The target was an SRPBCC domain-containing protein from a Candidatus Bathyarchaeota archaeon, and the sequence used may represent a single domain. Its site comprised a helical stretch near the C-terminus, where charged and hydrophobic side chains intermingle, and neighbouring loops rich in aromatic residues.

Target sequence: MTTMEFKLTLNAPIETVWHTWTDSKDITNWFSPEAYIDPRMGGPYELYFDPSNHDHQSTKGCKITEIKPRTSLGFQWRGPDMFNETMNDPAPITFVHITFEVDSEKTHITVHHGGWGKGEKWEEAKAWHIRAWEGVLAGLEKYLG

Starting antibody Fv: VH: EVQLVQSGAEVKKPGASVKVSCKASGYDFLMDFAYWVRQAPGQGLEWIGEIFPVIEGANFNEKFKSRATLTVDTSTSTAYLELSSLRSEDTAVYYCARFYDGYYWGQGTLVTVSS VL: DIQMTQSPSSLSASVGDRVTITCKASQNIEKYLAWFQQKPGKAPKGLIRSASSLESGVPSRFSGSGSGTDFTLTISSLQPEDFATYYCQQLVRLPLTFGQGTKVEIK

Predicted structure:
């Protein structure tokens, strides 16, 4: 099994960083144009990359699989439609897990994205997501200053 | 058919700006990266940056970060590279590209910077 | 940044020769490596994705191998249309760096 890992030190307190990942309005400043998140075990973690159609280019149907306030957050993931036959069939296969740690006045996060299958189509999906995560997380750093 | 069609050649003076366009067709422009690469005469390929059209999130090679701007117009499926404060060493062919499910390159745009 | 180093920088070969080009990454990039061919005055053309998978329409005389940090492009029997410059690129970590290129010339 292969997993992605990204580590960041964010120039913000842990409550602020936690909020950027768990609040529907706040997450739209850096991750997706629209979102629906209910931050509880089994609650929706839905990011909508196409506001005109929530059934496409979205994590609709994904749920929170772990939530320990200011400590860890886990949720199911759906890839973009172009990876439907790998990542999304018959249901979301991959998952994201984030840990949050205080470092003085800053916050360290570690983002894991796991559950990747094997084969050329899966490698393409994984490569796409590596680049996407780097872009999204750079946006988070910018958002938090 | 995936196609990337770039704007025509440009001649600029040092200190000016240039804006190169890249019109995409044949794929989902919103959900795929638009890459920018350049090649100076007789030199290798150099990655400038990339943009995710859906969020307009851009990443840059640090060499260009202070002078390069990447934008998109999603209504026309067009990506743009703007490079400011041009110098003679910015003379190059500028390419746009996309790489999901196949490597597709625009035809290139020659930008010449001379006094 | 991940540095990509190609060897050799240039080579001369005859039609029919077996040609081998190497690319080394300064860090583990798994199989996230592409090979491109570029002829003078033309845009680059994709040859190999994911270290070893041929792009559509690429002749079977081209092959790629390797993983981690060491990668190889092989042309089993060089043809007149293969005289070009070849680049590797890692596609996993920003900035998406290229090798310096390998020019293949006719002897």
């Amino acid at each position: 099994m292969t997993t992605m890992e990204f580590k960041l030190t964010l120039n913000a307190p842990i409550e602020t960083v936690w909020h950027t990942w768990t609040d529907s309005k706040d997450i739209t400043n850096w991750f997706s144009p629209e979102a629906y998140i209910d931050p509880r075990m089994g609650g929706p973690y839905e990011l909508y990359f196409d506001p005109s159609n929530h059934d496409h280019q979205s994590t609709k149907g994904c749920k929170i699989t772990e939530i320990k306030p200011r400590t860890s957050l886990g949720f199911q993931w759906r890839g973009p439609d172009m990876f439907n036959e790998t990542m999304n069939d018959p249901a979301p296969i991959t998952f994201v897990h984030i840990t949050f740690e205080v470092d003085s006045e800053k916050t360290h996060i570690t983002v894991h994205h796991g559950g990747w299958g094997k084969g050329e189509k899966w490698e393409e999906a994984k490569a796409w997501h590596i680049r996407a995560w780097e872009g999204v997380l750079a946006g988070l750093e910018k958002y938090l200053g | 058919e995936v196609q990337l069609v770039q704007s025509g050649a440009e001649v600029k003076k040092p200190g000016a700006s240039v804006k190169v366009s890249c019109k995409a067709s044949g794929y989902d422009f919103l959900m795929d990266f638009a890459y920018w690469v350049r090649q100076a005469p007789g030199q290798g390929l150099e990655w400038i940056g990339e943009i995710f059209p859906v969020i307009e999130g851009a990443n840059f090679n640090e060499k260009f970060k202070s002078r390069a701007t990447l934008t998109v117009d999603t209504s026309t499926s067009t990506a743009y590279l703007e490079l400011s404060s041009l110098r003679s060493e910015d003379t190059a062919v500028y390419y746009c590209a996309r790489f999901y499910d196949g490597y597709y390159w625009g035809q290139g745009t020659l930008v010449t910077v001379s006094s | 940044d991940i540095q990509m180093t190609q060897s050799p920088s240039s080579l001369s070969a005859s039609v029919g020769d077996r040609v081998t080009i190497t690319c080394k990454a300064s860090q583990n990039i798994e199989k996230y490596l592409a090979w491109f061919q570029q002829k003078p005055g033309k845009a680059p053309k994709g040859l190999i994705r994911s270290a070893s998978s041929l792009e559509s329409g690429v002749p079977s005389r081209f092959s790629g191998s390797g993983s981690g940090t060491d990668f190889t492009l092989t042309i089993s029997s060089l043809q007149p249309e293969d005289f070009a410059t070849y680049y590797c690129q890692q596609l996993v970590r920003l900035p998406l760096t290229f090798g310096q290129g390998t020019k293949v010339e006719i002897k």

Heavy- and light-chain residues are prefixed H: and L:, target residues have no prefix, and numbering is sequential along each chain. All structures and binding effects were computed, and experiments might give different results.

## Design 1: H:M31H/L:R49K

H:M31 in CDR-H1 lay against F49, Q57, P80 and W128, while framework residue L:R49 formed a salt bridge with E124. Replacing both produced a large predicted loss relative to the start. The complex could not be modelled reliably; histidine may have fitted the largely nonpolar patch poorly, or lysine may have paired less well with E124.

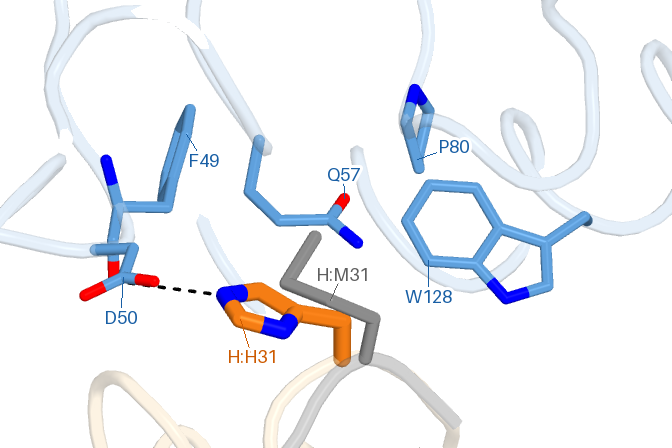
H:M31H beside F49, Q57, P80 and W128, with the old side chain gray, the new one orange and target residues blue. The close-ups each come from a single predicted structure, whose polar contacts are dashed; the description keeps to bonds found in a majority of the models.

## Design 2: H:M31K/H:F33W

The same methionine was changed along with H:F33, which contacted W128, R131 and A132. Predicted affinity fell sharply, and the binding mode was uncertain. Both a buried lysine charge and an oversized ring were plausible causes.

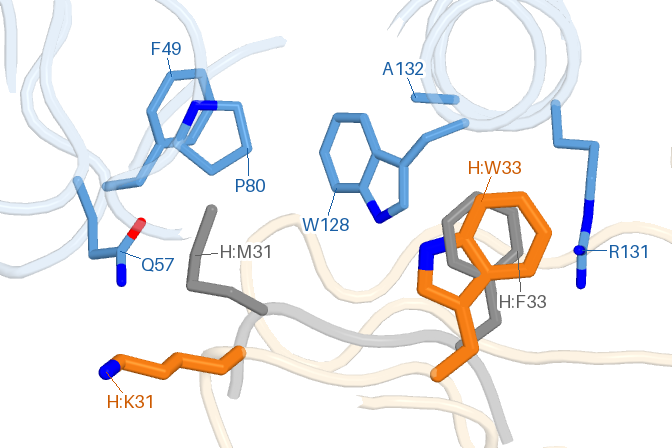
H:M31K/H:F33W near F49, W128, R131 and A132.

## Design 3: H:F33W

Here the phenylalanine facing the helix became tryptophan on its own. This was predicted to weaken binding greatly. No dependable structure emerged, but the result suggested too little room for an indole beside A132.

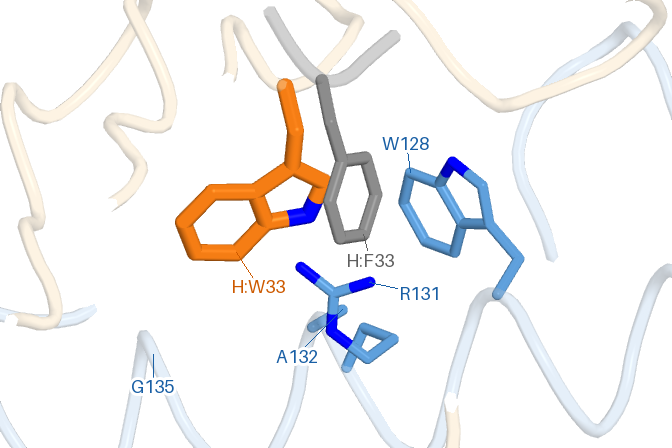
H:F33W facing W128, R131, A132 and G135.

## Design 4: H:Y100G/L:R93S

H:Y100 in CDR-H3 rested on M82 and F83, whereas L:R93 in CDR-L3 only grazed F6, I130 and E134. Computed binding went down steeply, leaving the antibody's placement unresolved. Removing the tyrosine's hydrophobic contact was a likely cause, although neither mutation was tested alone.

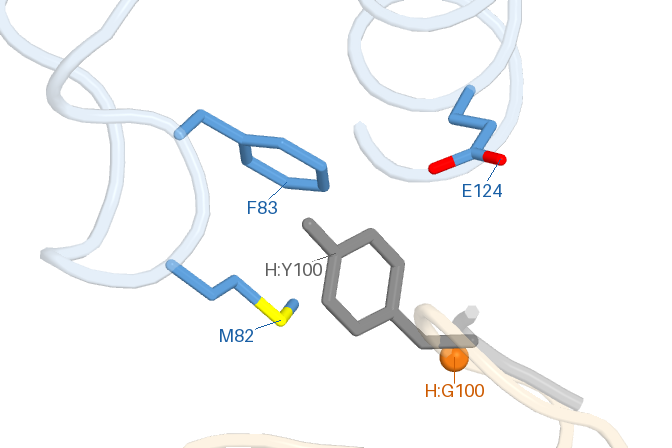
H:Y100G near M82, F83 and E124.

## Design 5: H:V54Y/L:R49N

H:V54 in CDR-H2 touched F49, and L:R49 paired with E124. Mutating them greatly decreased predicted affinity. The new contacts could not be established, but a short, neutral asparagine cannot preserve a salt bridge, which may have contributed.

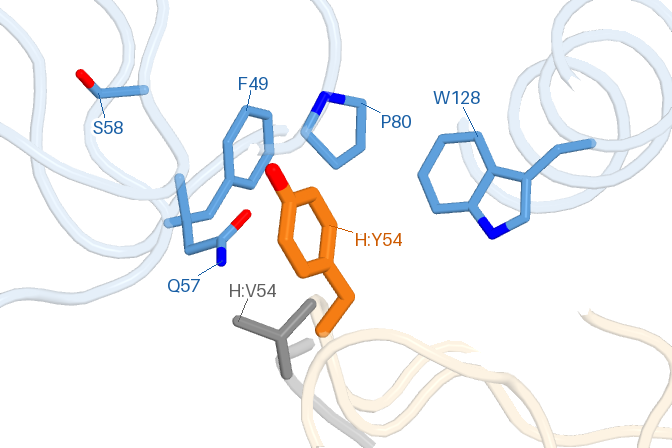
H:V54Y beside F49, Q57, P80 and W128.

## Design 6: L:E30Q

L:E30 in CDR-L1 made only glancing contact with T2 and K126. Its conversion to an amide brought a large predicted loss and an ill-defined complex. Attraction to K126 might have mattered, but the contacts did not explain so large an effect.

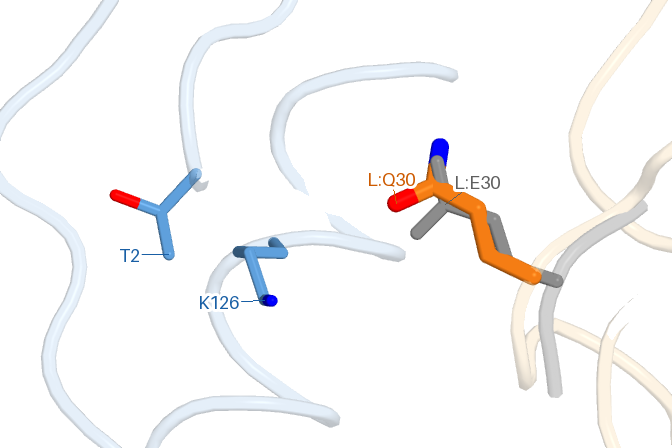
L:E30Q near T2 and K126.

## Design 7: H:F33H

Histidine replaced the phenylalanine lying against W128, R131 and A132. Predicted affinity rose greatly, and this variant succeeded the start as the working design.

H:H33 kept contact with R131 and A132 and hydrogen-bonded to the R131 backbone. Nearby, H:Y35 lost its hydrogen bond to R131, while H:E50 gained a salt bridge to that arginine, H:F52 met V136, and H:N59 hydrogen-bonded to the E134 backbone. The smaller, polar ring may have let CDR-H2 settle against the helix.

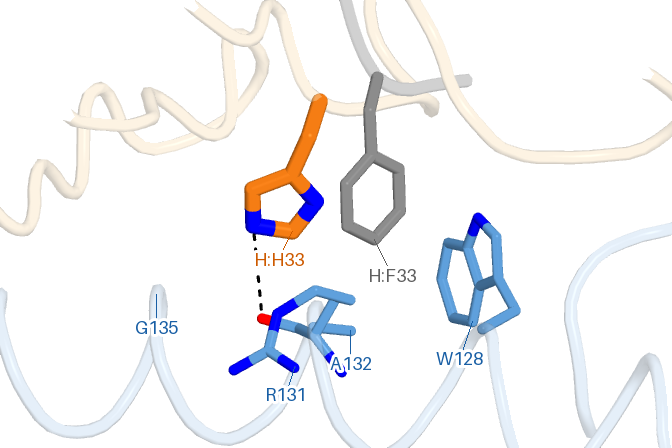
H:F33H facing W128, R131, A132 and G135.

## Design 8: H:F99Y/L:L94R

H:F99 in CDR-H3 had no persistent target contact, and L:L94 in CDR-L3 leaned on E134. Against the new working design, computed binding dropped markedly. No trustworthy arrangement was found, despite arginine's potential to pair with glutamate. Either mutation could have disturbed the packing of the loops.

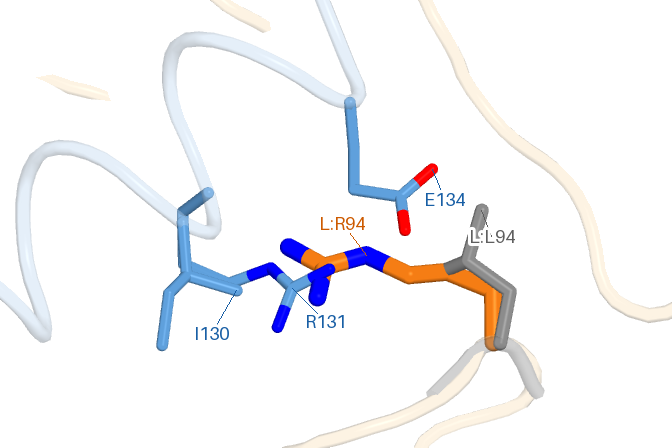
L:L94R laid onto the earlier design's pose, near I130, R131 and E134.

## Design 9: L:R49H/L:S53H

L:R49 bridged to E124, and L:S53 in CDR-L2 hydrogen-bonded to E120. The paired histidines were predicted to weaken binding. L:H53 retained the hydrogen bond and lay against E120, but L:H49 touched E124 without a salt bridge, and H:D28 lost its hydrogen bond to Q57. The missing charge pair probably contributed.

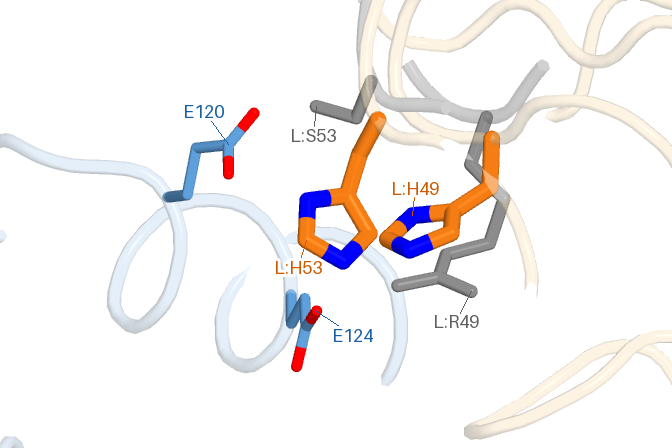
L:R49H/L:S53H opposite E120 and E124.

## Design 10: L:Y32H

L:Y32 in CDR-L1 covered T3, K126, A127 and I130. With histidine there, predicted affinity decreased sharply. The geometry was uncertain, but a smaller, more polar ring would presumably cover A127 and I130 less effectively.

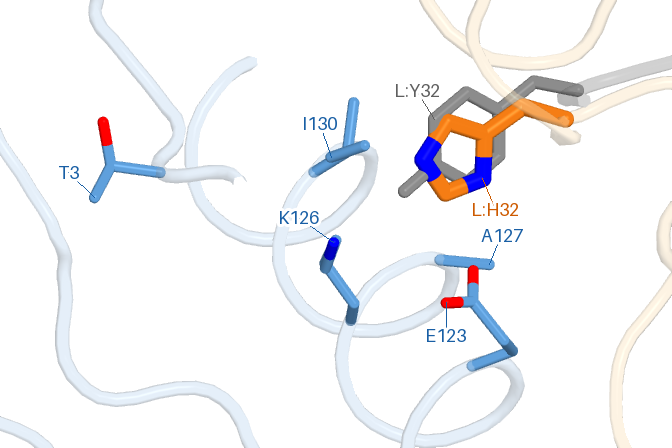
L:Y32H beside T3, K126, A127 and I130.

## Design 11: H:V54M/H:N59H

Within CDR-H2, H:V54 contacted P33 and F49, and H:N59 bonded to the E134 backbone. A large predicted loss followed their replacement, with no well-defined complex. Histidine may have disrupted the hydrogen bond, or methionine may have crowded F49.

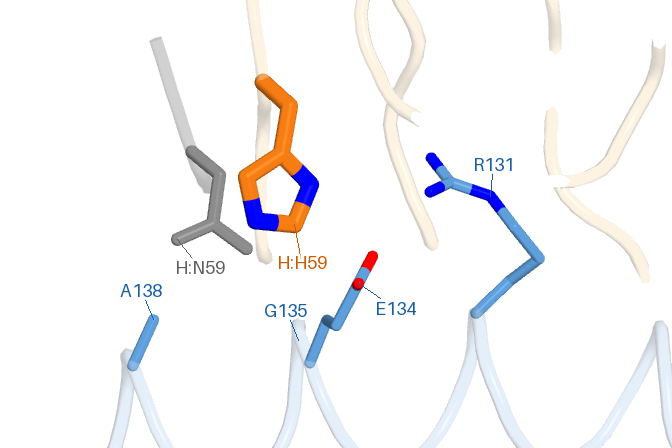
H:N59H near R131, E134, G135 and A138.

## Design 12: L:V92L

L:V92 in CDR-L3, which touched T3, was lengthened to leucine. Predicted affinity increased, and the mutation joined H:F33H in the working design. The L:L92 backbone hydrogen-bonded to R131, and H:D101 no longer sat close to the like-charged E124. The benefit may therefore have come from a shift in seating more than from leucine's own packing.

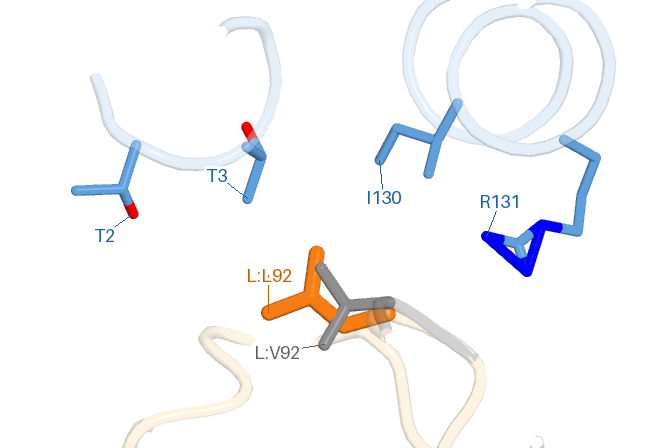
L:V92L near T2, T3, I130 and R131.

## Design 13: H:V54Y/L:L91Q

H:V54 lay against F49, while L:L91 in CDR-L3 merely brushed R131. Computed binding went down when both were changed.

H:Y54 reached W128 as well as F49, and the L:Q91 backbone hydrogen-bonded to R131. H:L30 gained contact with D50, H:F52 exchanged W128 for R131, and H:H33 met W128 but lost its bond to the R131 backbone. Tyrosine may have displaced its neighbours at a net cost, although its effect could not be separated from glutamine's.

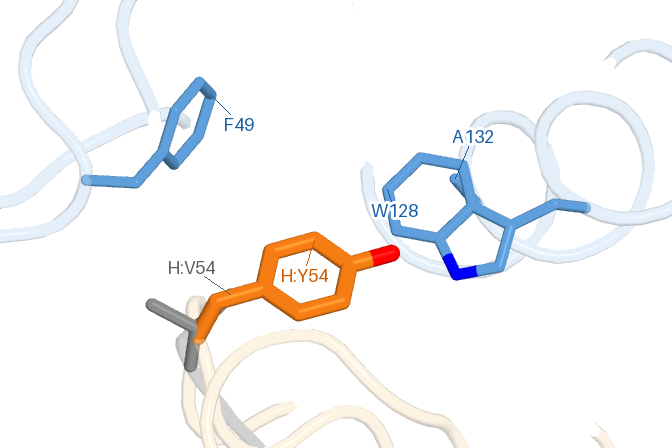
H:V54Y beside F49, W128 and A132.

## Design 14: H:E50D/L:R49Y

Both original residues formed salt bridges, H:E50 in CDR-H2 with R131 and L:R49 with E124. Predicted affinity fell steeply, and the antibody could not be placed with confidence. Aspartate may have been too short to reach R131, while tyrosine offered E124 no positive charge.

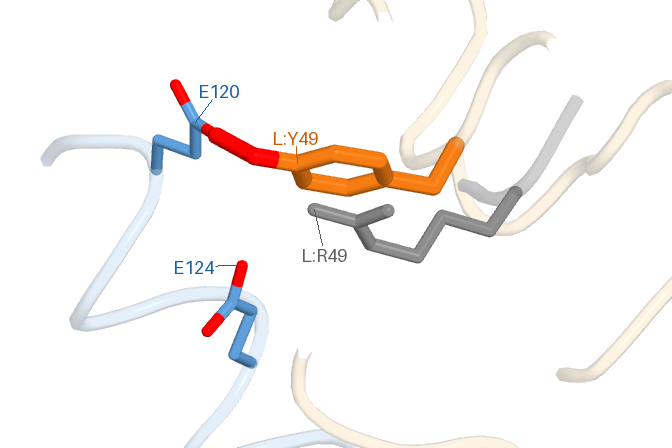
L:R49Y opposite E120 and E124.

## Design 15: H:H33F/H:I55V

H:H33, which bonded to the R131 backbone and touched A132, reverted to phenylalanine, while H:I55 in CDR-H2, against F31 and V136, was shortened. The pair was predicted to strengthen binding and entered the working design alongside L:V92L.

H:F33 traded the hydrogen bond for contact with W128, and H:V55 kept isoleucine's partners. H:L30 reached D50 and L:Y32 reached K126, whereas H:D28 lost its bond to Q57 and H:Y100 left W128. Because histidine had earlier been strongly favored, the preference at H:33 may depend on its surroundings, or valine may have outweighed a cost of reversion.

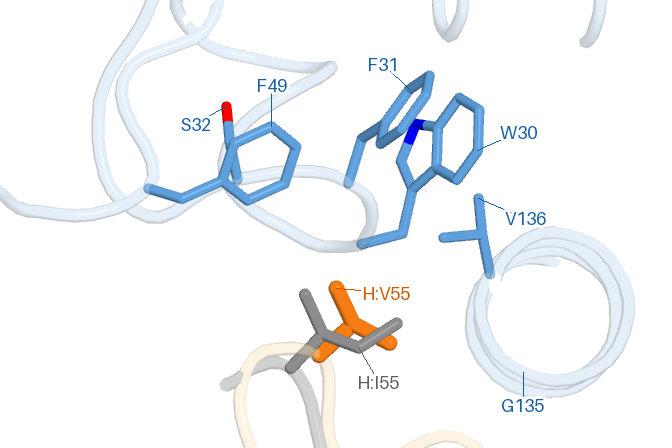
H:I55V near W30, F31, F49 and V136.

## Design 16: L:L94F

The leucine resting on E134 became phenylalanine, and the result was a large predicted loss. L:F94 still touched E134 and H:V54 gained P33, but contacts of H:L30 with D50, L:Y32 with K126 and L:S53 with E120 disappeared. The rigid ring may have tilted the antibody, loosening distant parts of the interface.

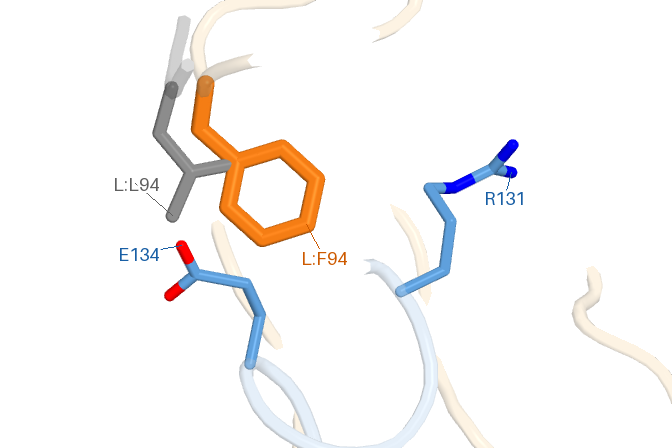
L:L94F beside R131 and E134.

## The resulting binder and the target's preferences

Design 15 was the best overall, with a large predicted gain over the start despite differing only by H:I55V/L:V92L.

Final sequence: VH: EVQLVQSGAEVKKPGASVKVSCKASGYDFLMDFAYWVRQAPGQGLEWIGEIFPVVEGANFNEKFKSRATLTVDTSTSTAYLELSSLRSEDTAVYYCARFYDGYYWGQGTLVTVSS VL: DIQMTQSPSSLSASVGDRVTITCKASQNIEKYLAWFQQKPGKAPKGLIRSASSLESGVPSRFSGSGSGTDFTLTISSLQPEDFATYYCQQLLRLPLTFGQGTKVEIK

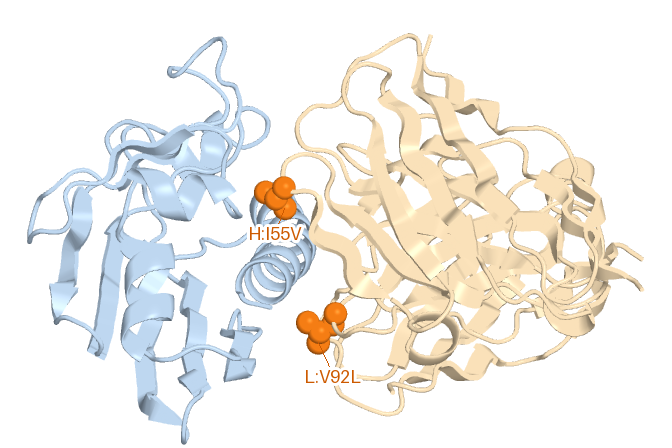
The final complex, with the target pale blue, the binder pale orange, and the H:I55V/L:V92L side chains as orange spheres.

The predictions favored a binder that covered the hydrophobic surface around F49, W128, A132 and V136 with nonpolar side chains of moderate size. Flexible H:M31 and the rings of H:F33, H:F52 and H:F99 surrounded W128, while compact valines at H:54 and H:55 met F49 and the F31/V136 patch. Histidine also suited H:33 in the starting background. At the edges, H:Y100 covered M82, and L:Y32 covered A127 and I130.

The favored polar contacts paired acidic H:E50 with R131 and basic L:R49 with E124. These were supported by hydrogen bonds from the CDR-L3 backbone to R131, H:N59 to the E134 backbone, L:S53 to E120 and L:E30 to T2. Leucine was preferred among the residues tried at L:92 and L:94.

The clearest changes to avoid, each predicted to weaken binding by itself, were tryptophan at H:33, phenylalanine at L:94, histidine at L:32 and glutamine at L:30. Every design that replaced H:M31 or L:R49, or enlarged H:V54, also gave a predicted loss, although those mutations always came with another.